# Substitutions in a minibinder against Burkholderia cepacia DsbA

The starting design was a helical minibinder of 65 residues, modelled against the thiol:disulfide interchange protein DsbA from Burkholderia cepacia. All structures and outcomes were computed rather than measured, with each substitution judged by how a structure prediction model rated the interface.

Target sequence: SPAAPASGKDFEVMKSPQPVSAPAGKVEVIEFFWYGCPHCYEFEPTIEAWVKKQGNNIDFKRVPVAFRDDFLPHSKLFYAVSALGISEKVTPAIFNAIHKQKNYLLTPQAQADFLATQGVDKKKFMDAYNSFSVQGEVNQSAKLLKDYAIDGVPTVVVQGKYKTGPAYTNSIPGTAQVLDFLVKQVQDKKL

Starting design: MTQEEKQEEIEKRIEKIAKKYPVITKEDYEKAQEEVEKIGDEFDDDEDLRLIIIFLAFFFIHGLF

Predicted starting complex, target first:
Amino acid sequence: SPAAPASGKDFEVMKSPQPVSAPAGKVEVIEFFWYGCPHCYEFEPTIEAWVKKQGNNIDFKRVPVAFRDDFLPHSKLFYAVSALGISEKVTPAIFNAIHKQKNYLLTPQAQADFLATQGVDKKKFMDAYNSFSVQGEVNQSAKLLKDYAIDGVPTVVVQGKYKTGPAYTNSIPGTAQVLDFLVKQVQDKKL
Amino acid sequence: MTQEEKQEEIEKRIEKIAKKYPVITKEDYEKAQEEVEKIGDEFDDDEDLRLIIIFLAFFFIHGLF
């Protein structure tokens, strides 16, 4: 069989490990992503299927990244749909709008109009988007980007210590295999 | 031109720039950015189109993110 994933090649051990907030018995897995990133779009079906396969083994979270303030509406979109409890449901549609339909969702009005076609009430979306809670989460996401030293997306961090992603493995299916390895190692208390 | 027609023209122009300069070298990147700035100057008075131009530059030229 192939050699086991290697530190410094298939994943990186973070110099400054971050606190883990996963429930007992679950491995924390955080995807740092941006709706506008073509690589995040390509990775989405694989990470979605992988998360479903892992089930109760993991506590999966996403943190949006804005590399320019001009893209902060995408981070607000993420937290707004999360506040409405529909992020998982609408995420494929949001990616498809941006990357296939050329509807870039760069303003809250464009986002509200699009989500209405997905059955989401415009007023509920706009209230969430403009809430102090969403603004606080966006501010926190910028802090997490810095604390986790994220310099590209998509990046997946396991247990606040192990970074990986398609850029490390050069393979989307390979990234899922590295994630399987890391989760197993954490579960077995080998990492 | 309608907003949608302007957006499609901008997308085609930026896509052509990205193909002309596949961003293999620093020089390619700089030339691509210069040509994108010319598009931005042309649509300087429309904030929504300005945002779209910035996004499309990142989408087609900086697609490694």
């Amino acid at each position: 069989s192939p050699a086991a994933p290697a530190s410094g090649k298939d994943f990186e051990v973070m110099k400054s490990p971050q606190p883990v907030s996963a429930p007992a018995g679950k491995v924390e897995v955080i995807e740092f992503f941006w709706y506008g990133c073509p690589h995040c779009y390509e990775f989405e079906p694989t990470i979605e299927a992988w998360v479903k396969k892992q089930g109760n083994n993991i506590d999966f979270k996403r943190v949006p990244v804005a590399f320019r303030d001009d893209f902060l509406p995408h981070s607000k979109l993420f937290y707004a749909v999360s506040a409405l409890g529909i992020s998982e449901k609408v995420t494929p549609a949001i990616f498809n709008a941006i990357h296939k339909q050329k509807n870039y969702l760069l303003t809250p009005q464009a986002q509200a109009d699009f989500l209405a076609t997905q059955g989401v009430d415009k007023k509920k979306f706009m209230d969430a988007y403009n809430s102090f809670s969403v603004q606080g989460e966006v501010n926190q996401s910028a802090k997490l980007l810095k604390d986790y030293a994220i310099d590209g997306v998509p990046t997946v961090v396991v247990q606040g210590k192990y970074k990986t992603g398609p850029a490390y493995t050069n393979s989307i299916p390979g990234t899922a295999q590295v994630l399987d390895f890391l989760v197993k190692q954490v579960q077995d208390k080998k990492l | 031109m309608t907003q949608e027609e302007k957006q499609e023209e901008i997308e085609k122009r930026i896509e052509k720039i990205a193909k002309k300069y596949p961003v293999i070298t620093k020089e390619d990147y700089e030339k691509a950015q210069e040509e994108v700035e010319k598009i931005g100057d042309e649509f300087d008075d429309d904030e929504d189109l300005r945002l779209i131009i910035i996004f499309l530059a990142f989408f087609f030229i900086h697609g490694l993110f």

The binder met the target mainly through helix 3. Its F55 lay among target W34, G36, F71, Y104 and L106, while its I52 and L56 rested against target Y104. Binder L51, I54 and F58 covered the patch formed by target R68, D70 and F71, where binder R50 made a salt bridge to D70. Further along, binder F59 met target P38, and the terminal F65 met target F67.

Helix 1 added polar contacts. Binder Q7 hydrogen-bonded to the backbone of target K102, and binder E11 formed a salt bridge with K102 and a hydrogen bond with target Y104.

## F58L, F59L, G63Q and F65M

This variant combined F58L and F59L in helix 3 with G63Q and F65M in the tail, and it ranked worse than the starting design. The phenylalanines had contacted target R68, F71, P38 and F67, whereas G63 had no regular partner. The altered binder could not be placed with confidence. Losing aromatic surface may have mattered, but no single substitution could be blamed.

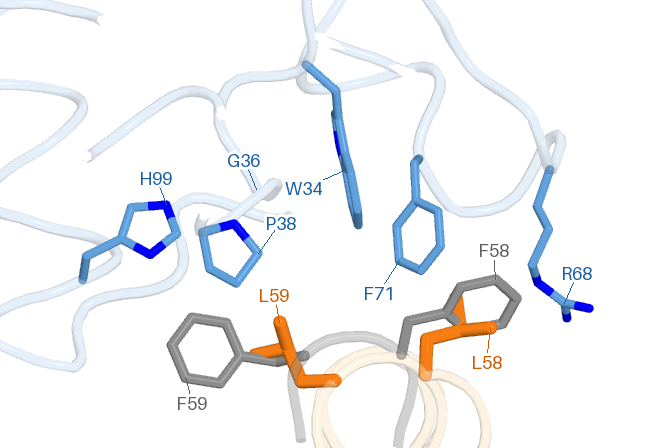
F58L and F59L near target W34, P38, R68 and F71, with old side chains in gray, new ones in orange and target residues in blue. Dashes in these pictures mark polar contacts in a single prediction; some don't hold up in repeat predictions, and the text doesn't count them.

## L64T

L64T, in the tail, was predicted to be tolerated but brought no gain and was not kept. Leucine had grazed target V153, and the smaller, polar threonine grazed target R68 instead. The backbone of binder F65 gained a hydrogen bond to R68, while binder E11 lost its bond to target Y104, so the changes may have offset each other.

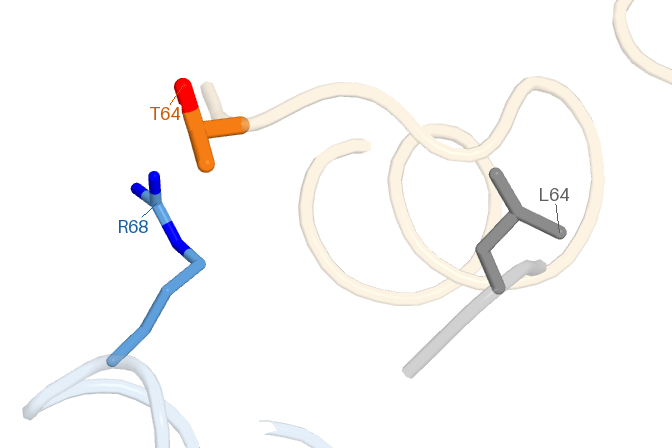
L64T beside target R68, with the old binder laid onto the new pose.

## E11D

With E11D in helix 1, the design scored below the start. Glutamate had reached both K102 and Y104 of the target. Aspartate has the same charge but is one methylene shorter, which suggested that reach mattered here, although the new pose was too uncertain to confirm it.

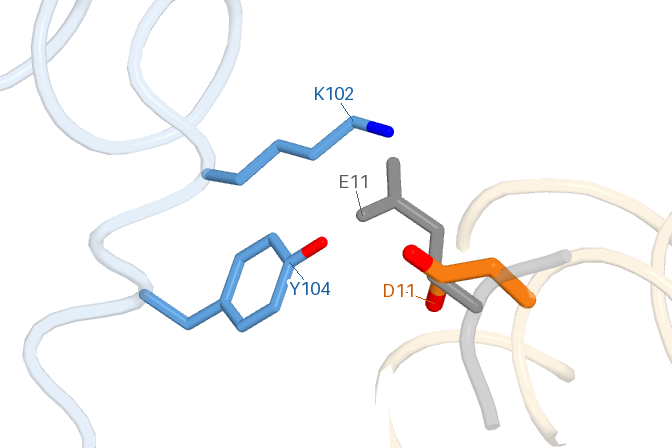
E11D with target K102 and Y104.

## R50K

R50K in helix 3 left the ranking about the same and was not carried forward. Arginine had paired with target D70, and lysine retained the positive charge such a pair needs. Whether the salt bridge survived was unclear, because the variant had no reliable placement.

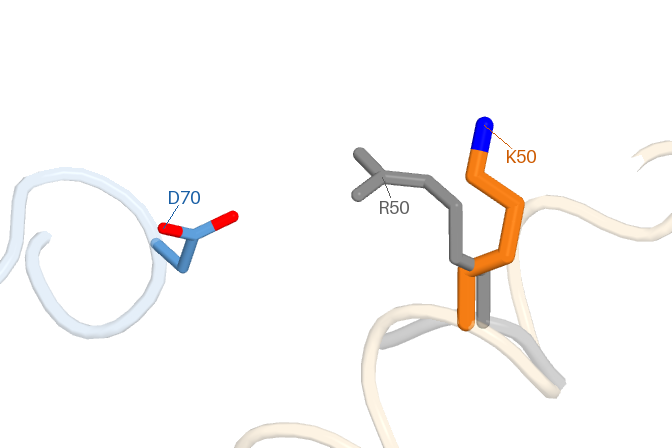
R50K with target D70.

## F65R

Changing the last residue, F65R, was predicted to impair binding. Phenylalanine had rested against target F67, and a flexible, charged arginine was plausibly a poor match for that nonpolar surface. The contacts of the arginine itself could not be established.

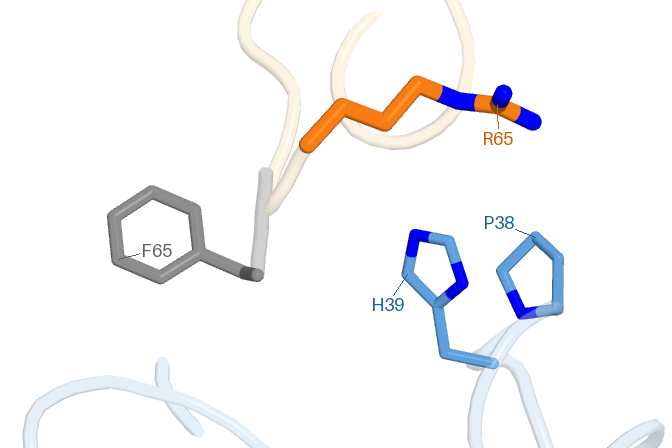
F65R near target P38 and H39, with the old binder superimposed on the new pose.

## F58I

The helix 3 variant F58I ranked worse, leaving the starting design as the best design so far. The ring had lain against target R68 and F71, where a flat side chain can complement both a guanidinium group and another ring. Branched isoleucine may have fitted that surface less well, though its pose was uncertain.

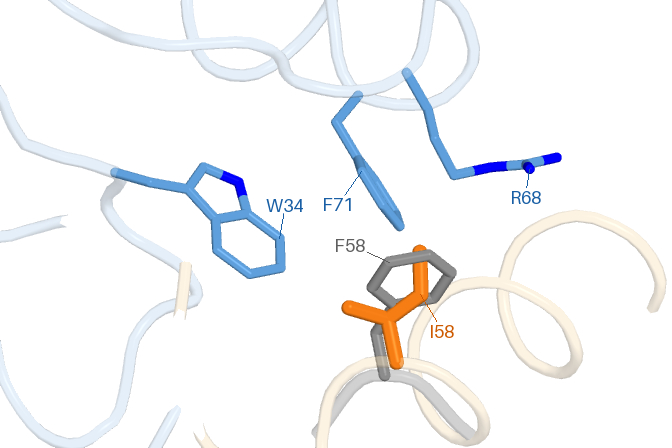
F58I among target W34, R68 and F71.

## F59V

F59V, one position further along helix 3, ranked far better and became the best design so far. Phenylalanine had contacted target P38; valine kept that contact and also reached target W34. A smaller residue gaining a partner suggested that the ring had been too bulky, and that a compact hydrophobic group let the helix settle against this part of the target.

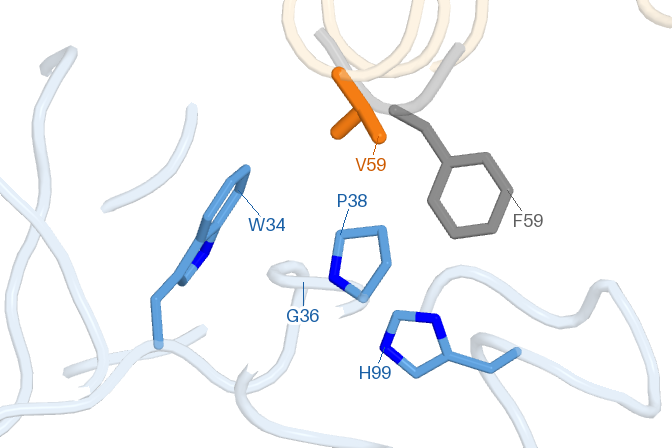
F59V near target W34, G36, P38 and H99.

## I52Y

Added to the F59V design, I52Y in helix 3 was predicted to be severely damaging and was dropped. Isoleucine had leaned on target Y104, which also contacted binder F55 and L56. A large ring with a polar hydroxyl may have crowded this cluster, but there was no dependable pose in which to check.

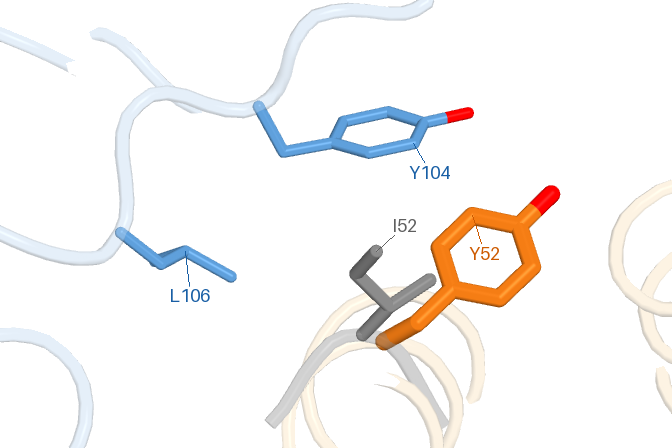
I52Y beside target Y104 and L106.

## D44G

D44G, in the loop leading into helix 3, was predicted to improve binding and joined F59V in the best design so far. Neither residue made lasting contact with the target, so the interface did not explain the gain. Glycine allows backbone angles that other residues disfavor, and it may have eased the turn between the helices.

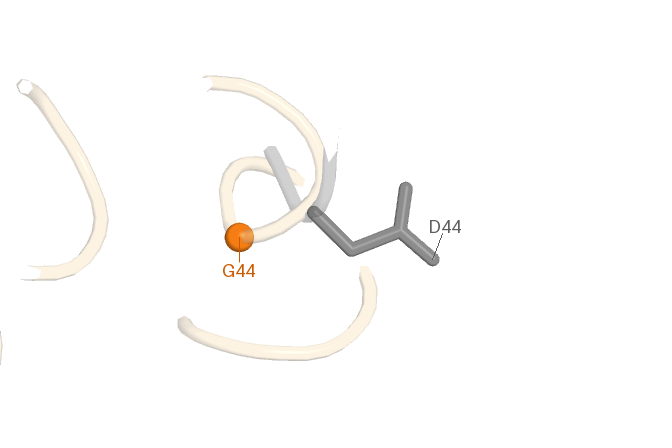
D44G in the binder, with no target residue close enough to draw.

## K16E, E37D, D48E and F60V

A variant with K16E in helix 1, E37D in helix 2, and D48E and F60V in helix 3 scored slightly above the best design so far. All four substitutions were carried forward.

Positions 16, 37 and 60 had no consistent target partner before or after. At position 48, the longer acid exchanged a glancing contact with target T107 for one with target A110. Binder F65 also came to rest on target P38. That nonpolar contact may have helped, but the small gain could not be assigned to any one substitution.

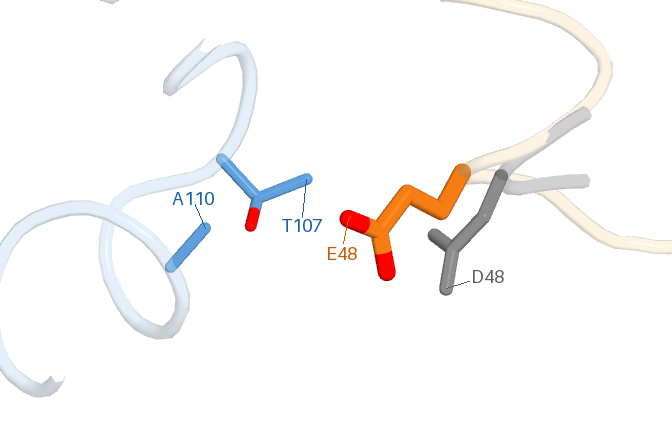
D48E with target T107 and A110.

## V60L

V60L in helix 3 ranked level with the best design so far, and valine stayed. Neither aliphatic side chain engaged the target, which probably explained the indifference. Contacts appeared elsewhere, from binder E11, L51 and F65 to target Y104, D70 and V153 respectively, without lifting the ranking.

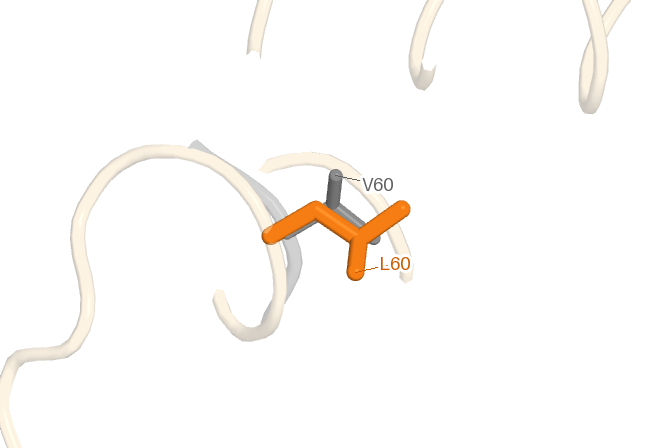
V60L in the binder, with no target residue near enough to show.

## E4K, E8D, Y29E and F58Q

Together, E4K and E8D in helix 1, Y29E in helix 2 and F58Q in helix 3 were predicted to be tolerated, but they offered no advantage and were not kept. Only position 58 was in regular contact with the target. Phenylalanine had met target W34, R68 and F71, and glutamine retained R68 and F71. Binder L51 also gained contact with target D70, and binder F65 formed a backbone-to-backbone hydrogen bond with target V153.

Glutamine's flat amide might have replaced a ring more readily than isoleucine had. However, the background differed and other substitutions came with it, so that comparison was tentative.

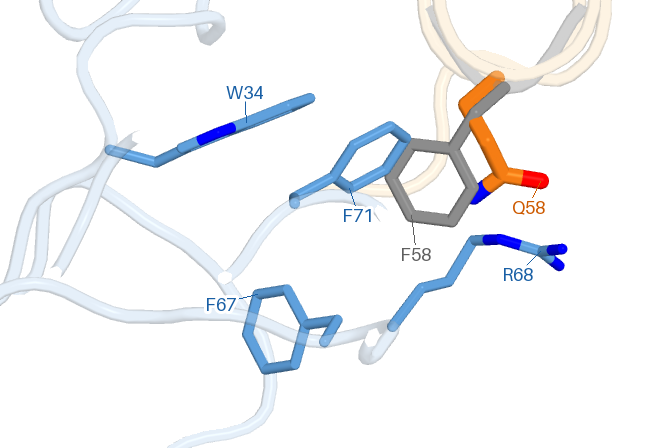
F58Q among target W34, F67, R68 and F71.

## V59M

The helix 3 variant V59M was predicted to bind worse, so valine was retained. Methionine contacted the same target residues, W34 and P38, but in the binder's tail L64 took over from F65 against P38. As with the original phenylalanine, the result suggested that a larger hydrophobic side chain fitted this site less well than valine.

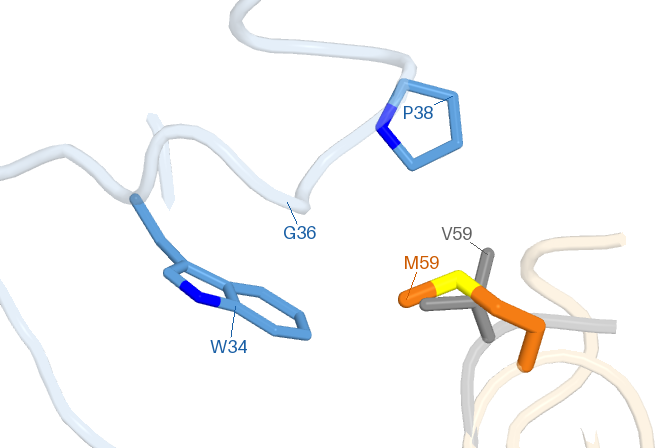
V59M near target W34, G36 and P38.

## Q7E

Q7E in helix 1 scored slightly below the best design so far. Glutamine had hydrogen-bonded to the backbone of target K102 and lain against target Y104, whereas glutamate only brushed K102. Though similar in size, a carboxylate cannot donate a hydrogen bond to a backbone carbonyl as an amide can, which may account for the decline. The tail also shifted, with binder L64 meeting target G152 and binder F65 leaving target P38.

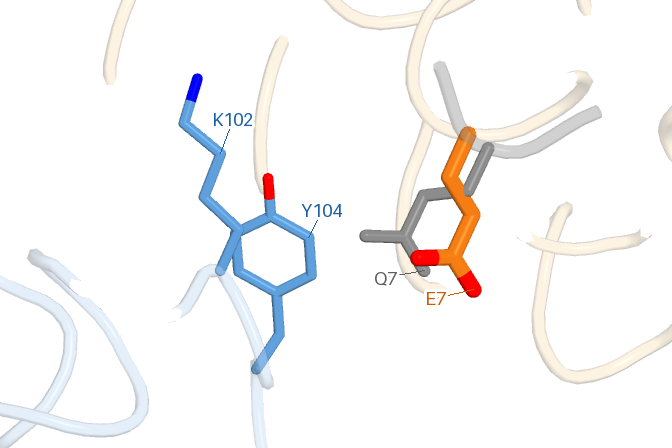
Q7E with target K102 and Y104.

## I54G

I54G removed a side chain from helix 3 and ranked slightly worse. Isoleucine had spanned target R68, D70 and F71, while glycine made only marginal contact with F71. The penalty was small considering the lost surface and glycine's tendency to destabilize helices. Rearrangements may have compensated in part: binder L51 met target D70, and binder F65 moved from target P38 to D151 and G152.

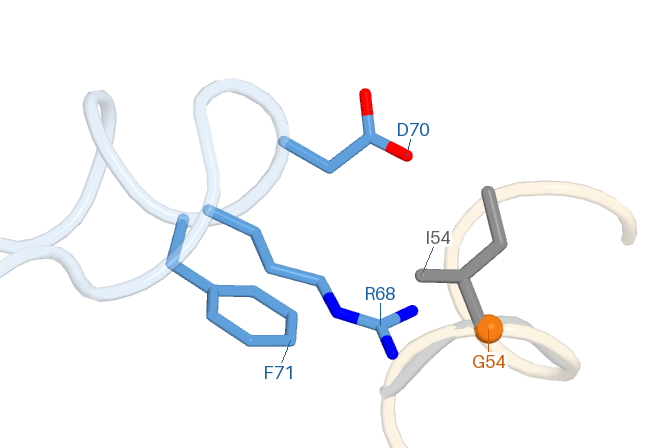
I54G facing target R68, D70 and F71.

## Y29E

On its own, Y29E in helix 2 made no appreciable difference to the ranking and was not adopted. Neither tyrosine nor glutamate held a contact with the target, consistent with a position that contributed little to the interface. Binder F65 gained contact with target V153, to no evident benefit.

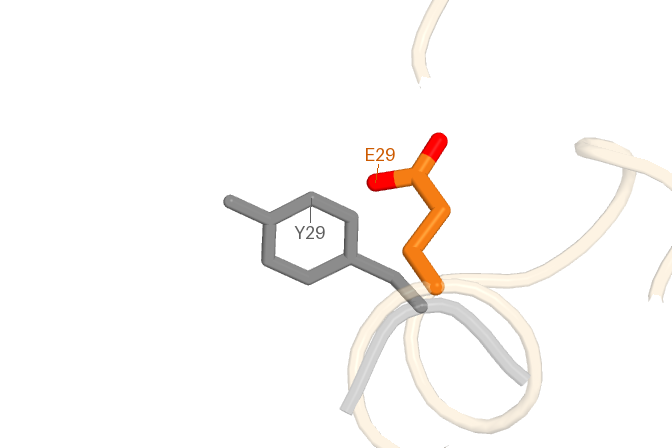
Y29E in the binder, with no target residue within drawing range.

## Q7D

Q7D in helix 1 was predicted to bind far worse than the best design so far. Aspartate lost glutamine's hydrogen bond to the target K102 backbone and its contact with target Y104, and only skimmed K102. Binder E11 also lost its hydrogen bond to Y104, and binder I54 separated from target R68 and D70.

A new salt bridge from binder D37 to target R68 did not rescue the variant, nor did contacts from binder L51 and F55 to target D70 and I98. Aspartate lacks glutamine's length as well as its donor group, which could explain why it fared so much worse than glutamate.

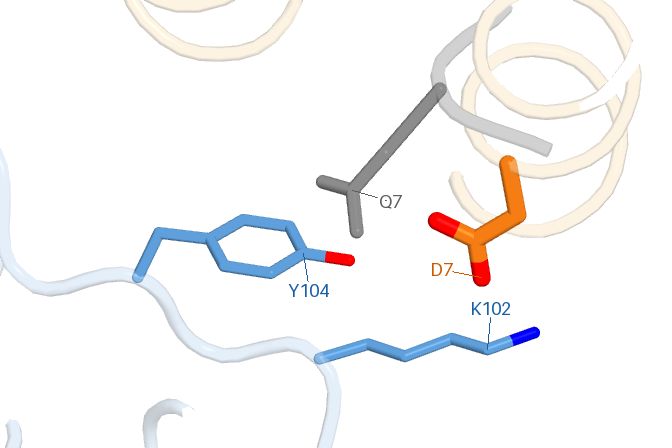
Q7D with target K102 and Y104.

## The final design and what the predictions favor

The best design overall carried K16E, E37D, D44G, D48E, F59V and F60V. It ranked far better than the start, and its interface was predicted with confidence.

Final design: MTQEEKQEEIEKRIEEIAKKYPVITKEDYEKAQEEVDKIGDEFGDDEELRLIIIFLAFVVIHGLF

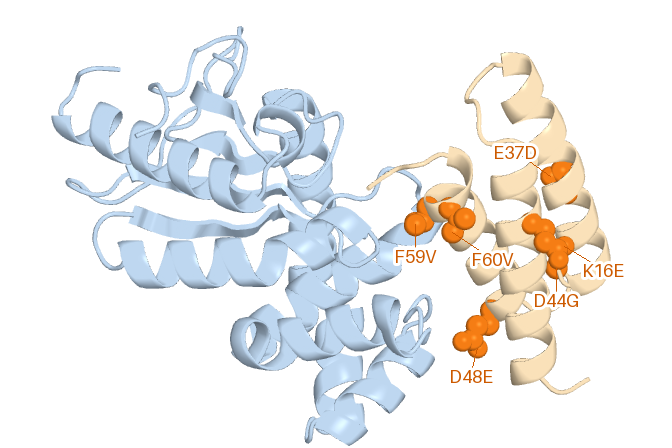
The final complex, with the target in pale blue, the binder in pale orange and side chains that differ from the start as orange spheres.

Against this target, the predictions favor a hydrophobic face on binder helix 3, centered on F55 among target W34, G36, F71, Y104 and L106. Binder L51 and L56 flank it, though these residues and F55 were never varied. Position 59 is best served by compact valine against target W34 and P38. Isoleucine suits position 52 beside target Y104 and, more modestly, position 54 over target R68, D70 and F71. Phenylalanine suits positions 58 and 65, although glutamine at 58 was tolerated in combination.

On helix 1, the predictions favor glutamine at position 7 to bond with the target K102 backbone, and glutamate at 11 to reach target Y104. Away from the interface, they favor glycine at loop position 44, and showed little preference among the residues compared singly at 29 and 60. They argue against bulky side chains at 59, tyrosine at 52, glycine at 54, isoleucine at 58, arginine at 65, a shortened acid at 11, and either acid at 7, especially aspartate.